# Minibinder design against a Nitrospira 2'-5' RNA ligase family protein

The target was a 2'-5' RNA ligase family protein from unclassified Nitrospira, possibly a single domain of it.

Target sequence: MTMFHLWIVPTGEVYDRLAGVIADLSARHHGPAFDPHLTLLGRLEGEEEVLVDRTRQFARALHPFDVRLKEPGYEAQYFRCLFLPAEPSPPLLQVHQRATQIFNAQPTSPFDPHVSLLYGLFPESLKQEIIKALPPGLPGIFPVSRLQLIRAGSTNPQDWHVAETLDL

Starting binder sequence: SREKRMRRQMLEDIVRALEKVAREGTPKQSKFAREWAKLMRSQMAREEENPLTPEDILQVALNIAIYVGHPLLTRAYRKLKRELEAQ

All structures and binding outcomes described here came from computation, not from measurement.

## Helices 2 and 3 at the target's H29–H30 and L121–L126

The binder variant E35N/N63L was predicted to bind far worse than the starting design. On helix 2, N35 kept the contact E35 had with the target's P123. On helix 3, N63 had rested on the target's F122, whereas L63 lay against H30, which the binder's I66 stopped contacting. Losing the polar amide at 63 may have mattered, but neither edit was tested alone.

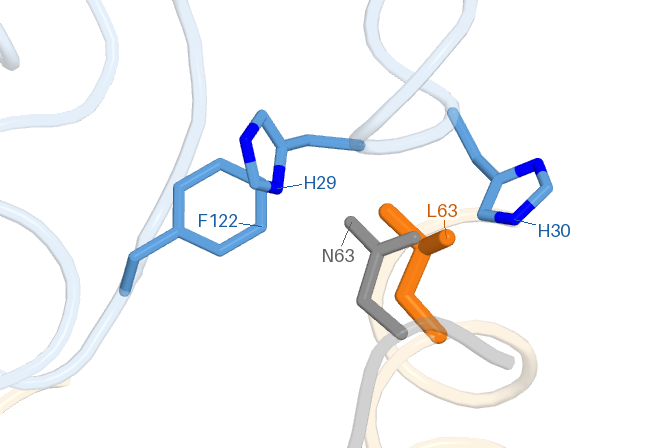
N63L near the target's H29, H30 and F122, with the old side chain gray, the new one orange and target residues blue. These views use one predicted model apiece and draw its polar contacts as dashes; the text follows the consensus of the predictions, so the two can differ.

With L39Y, predicted binding was far weaker. The helix 2 leucine had nestled among the target's A76, L121, F122 and P123, and with tyrosine the complex could not be modelled reliably. This largely nonpolar site may be a poor home for a ring tipped with a hydroxyl.

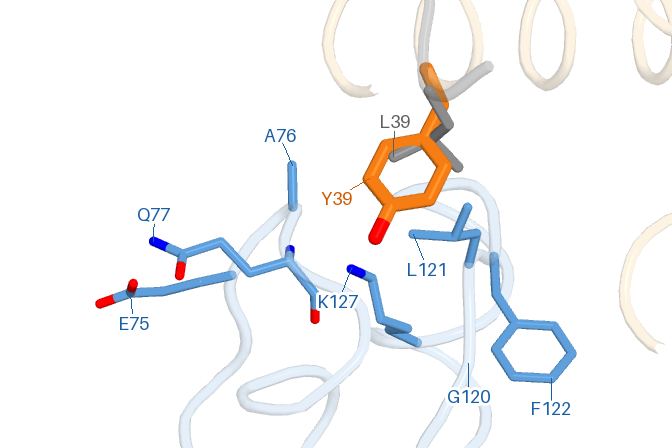
L39Y with the surrounding target residues, including A76, L121 and F122.

Y67W ranked level with the parent, the best design so far, and was not adopted. The helix 3 tyrosine had hydrogen-bonded to the target's H29 and contacted F122 and L126. Tryptophan lay against H29 and L126 without that bond, suggesting that a broader ring could compensate.

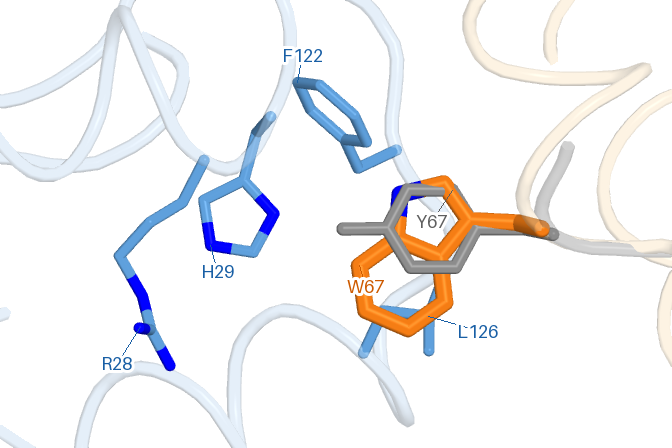
Y67W beside the target's H29, F122 and L126.

## The loop and helix 3 near the target's A76–F79

L52F/D56E outperformed the parent in silico by a wide margin and replaced it. In the binder's loop, L52 had contacted the target's Y78 and F79, while F52 bridged Y78 and L121. On helix 3, D56 had only grazed the target, but the longer E56 reached Y78 and F79 and hydrogen-bonded to T155. The binder's Q43 also gained a hydrogen bond to the target's A76 backbone. Fuller coverage of this aromatic patch plausibly helped, though the credit could not be divided between the edits.

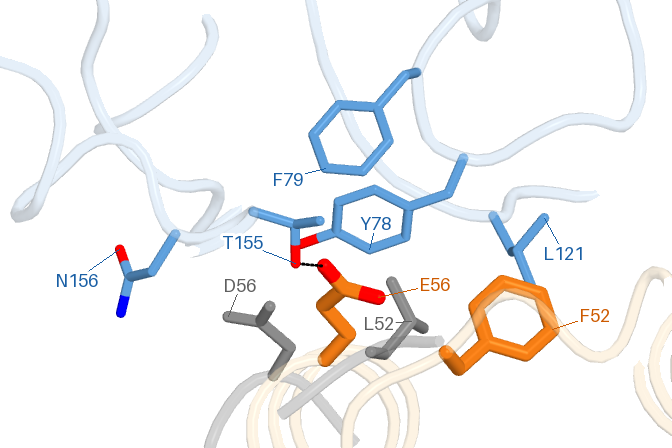
L52F/D56E among the target's Y78, F79, L121 and T155.

R46K was predicted to be tolerated, with no gain, so the parent stood. Both basic side chains at this loop position only brushed the target's A76, which probably left little to change.

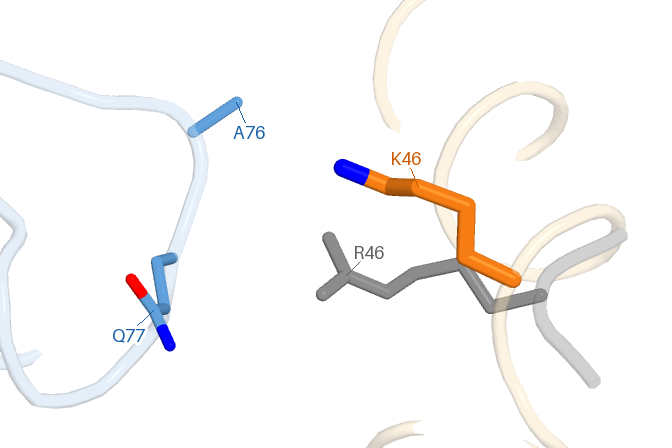
R46K near the target's A76 and Q77.

V60T was predicted to bind better and became the parent. The helix 3 valine had packed against the target's L121, which the similarly sized but more polar threonine scarcely reached. The binder's Q59 moved its hydrogen bond from the backbone of the target's H30 to that of Y119, and the binder's E56 lost its contacts with F79 and T155. The new Q59 arrangement may have helped, but the contacts offered no clear explanation.

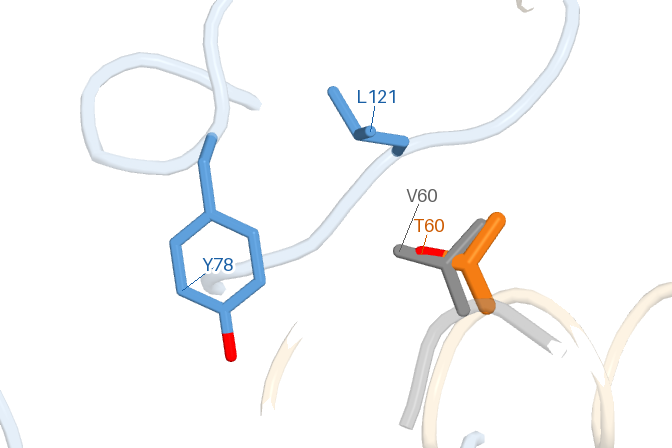
V60T beside the target's Y78 and L121.

E56I ranked higher still and was carried forward. Glutamate, by then without its bond to the target's T155, and isoleucine both lay against the target's Y78. A nonpolar side chain probably suited that ring better than a charged one that is costly to strip of water. On helix 2, W36 regained a hydrogen bond to the target's L121 backbone, and L39 regained contact with A76.

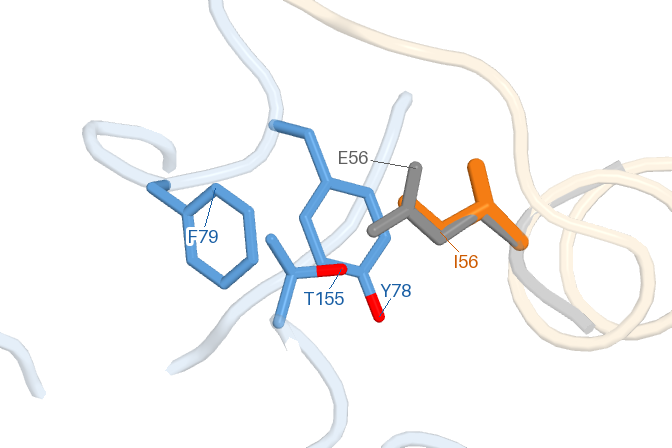
E56I near the target's Y78, F79 and T155.

## The edges of the interface

Predicted binding was essentially unchanged by E35D, which was not kept. The helix 2 glutamate had contacted the target's P123 and hydrogen-bonded to S125. The shorter aspartate retained only the P123 contact, so that bond seemed to contribute little.

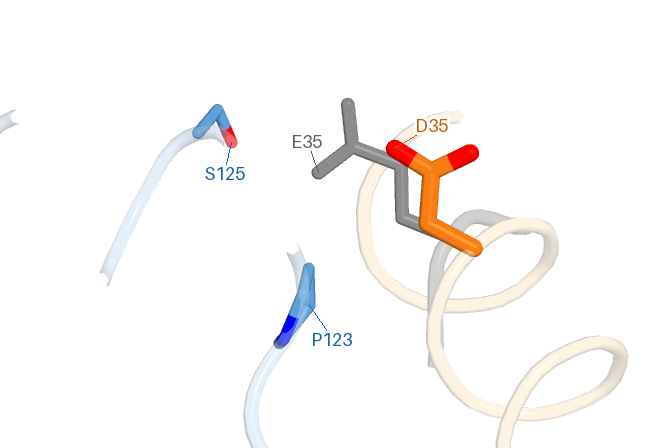
E35D beside the target's P123 and S125.

M40F underperformed the parent in silico. The helix 2 methionine had just skimmed the target's L121, and phenylalanine found no lasting contact. The binder's T60, which touched L121 in this parent, lost that contact, and the binder's Q43 shifted its packing from A76 to L121. The rigid ring may have disturbed its neighbors while adding nothing itself.

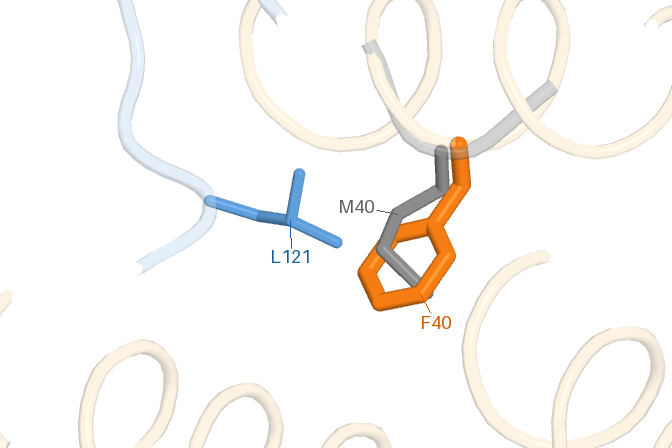
M40F near the target's L121.

I66T was predicted to be neutral and was set aside. The helix 3 isoleucine had leaned on the target's H30, while the smaller threonine hardly met it, suggesting that this contact was dispensable.

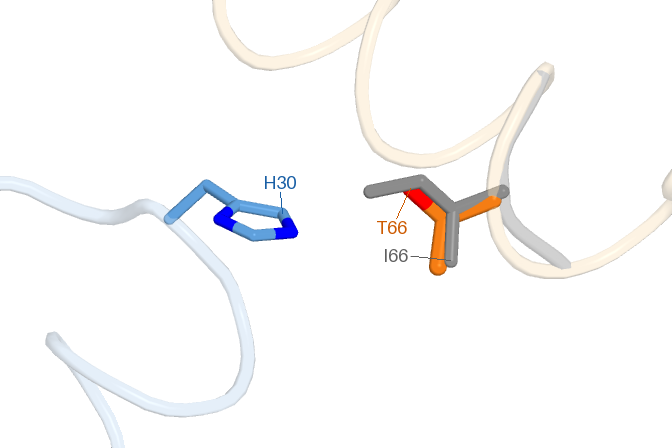
I66T beside the target's H30.

## Helix 2 against the target's L121–P123

W36Y/R78E ranked far lower than the parent. Like W36, the binder's Y36 hydrogen-bonded to the target's L121 backbone and covered F122 and P123, and it also packed against L121. Binder position 78, on helix 4, had no persistent target contact with either residue. However, the binder's L39 lost the target's F122, and its E35 left S125 for the backbone of E124, bringing two negative charges close. The smaller ring may have reseated helix 2, though an effect of the charge reversal at 78 could not be excluded.

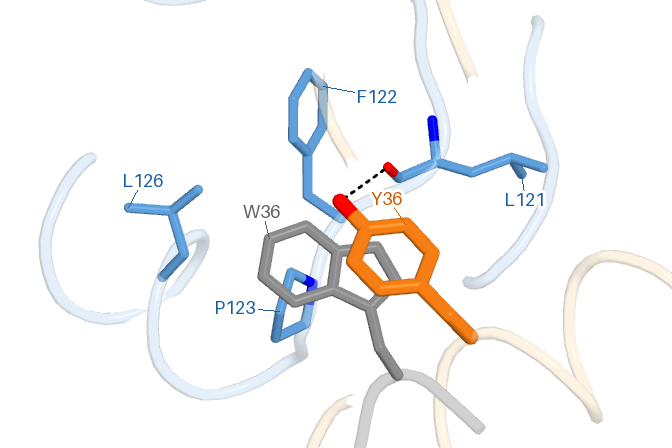
W36Y against the target's L121, F122 and P123.

Predicted binding was weaker for L39I/I56Q. The binder's I39 kept leucine's contacts with the target's L121 and F122 but missed A76. Its Q56 stayed on the target's Y78 and added hydrogen bonds to the side chain and backbone of T155. Those bonds evidently did not offset the altered shape at 39, the added polarity at 56, or both.

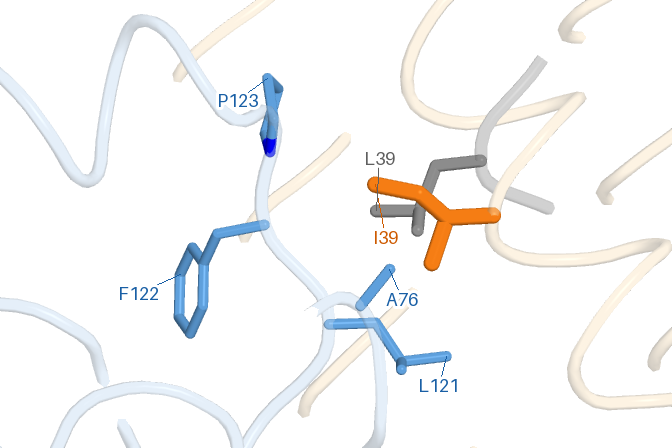
L39I among the target's A76, L121, F122 and P123.

F32L/L39F performed about as well as the parent in silico and was not adopted. The binder's F32 had only grazed the target's P123 and S125, and L32 made no stable contact. F39 held the target's L121 and F122 and exchanged A76 for P123, while the binder's W36 lost its backbone hydrogen bond. A ring could therefore fit at 39, hinting that tyrosine's trouble was its hydroxyl, although the parent and the residue at 32 differed.

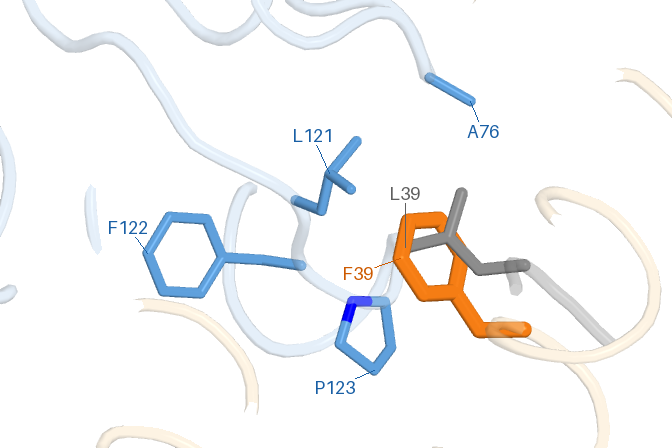
L39F among the target's A76, L121, F122 and P123.

L39N/M40L was predicted to be damaging. The binder's N39 replaced leucine's packing on the target's A76, L121 and F122 with a hydrogen bond to the F122 backbone. L40, like methionine, only brushed the target's L121. Lost nonpolar packing at 39 was the likelier cause, though it was not isolated.

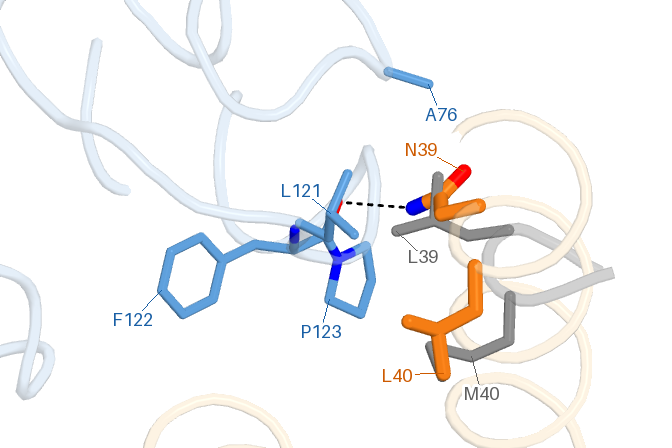
L39N/M40L near the target's A76, L121, F122 and P123.

W36I was predicted to bind worse. Isoleucine kept the contact with the target's P123 but lost F122, and it had no side-chain donor for the L121 backbone. As in the Y36 variant, the binder's L39 lost F122 and its E35 approached the target's E124. The shared shift suggested that the large indole helped position helix 2.

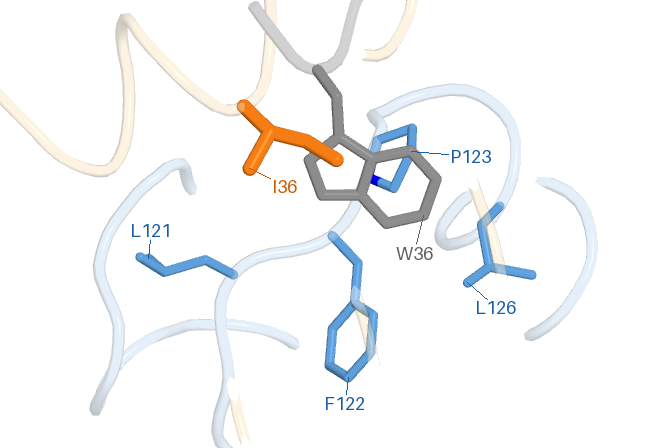
W36I against the target's L121, F122 and P123.

## What the predictions favor

The best design carried L52F, D56I and V60T relative to the start. It was predicted to bind far better, with a confidently modelled interface.

Final binder sequence: SREKRMRRQMLEDIVRALEKVAREGTPKQSKFAREWAKLMRSQMAREEENPFTPEIILQTALNIAIYVGHPLLTRAYRKLKRELEAQ

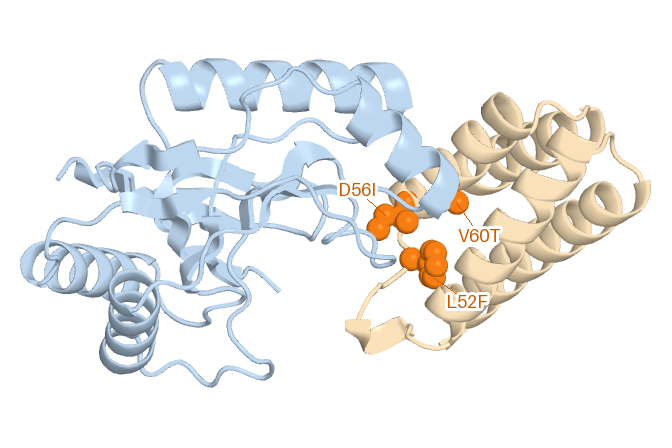
The final complex, with the target pale blue, the binder pale orange and side chains that differ from the start as orange spheres.

The predictions favor a binder that covers the target's L121–P123 and Y78 with largely nonpolar side chains. Binder position 36 did best as tryptophan, combining broad packing with a hydrogen bond to the L121 backbone. Position 39 suited leucine, with phenylalanine tolerated alongside F32L. Isoleucine was preferred at 56, against the target's Y78, and threonine at 60, beside L121. F52 also packed on L121, though its benefit was never isolated.

On helix 3, the binder's Q59 and N63 supplied polar amides that hydrogen-bonded to the target's Y78 and the backbones of Y119 and H29. Binder positions 35, 46, 66 and 67 accepted aspartate, lysine, threonine and tryptophan, respectively, without predicted gain.

The predictions argue against tyrosine at 39, phenylalanine at 40 and smaller residues at 36. From paired edits, they also caution against N63L and against asparagine or isoleucine at 39. New hydrogen bonds did not rescue the variants that gave up nonpolar packing.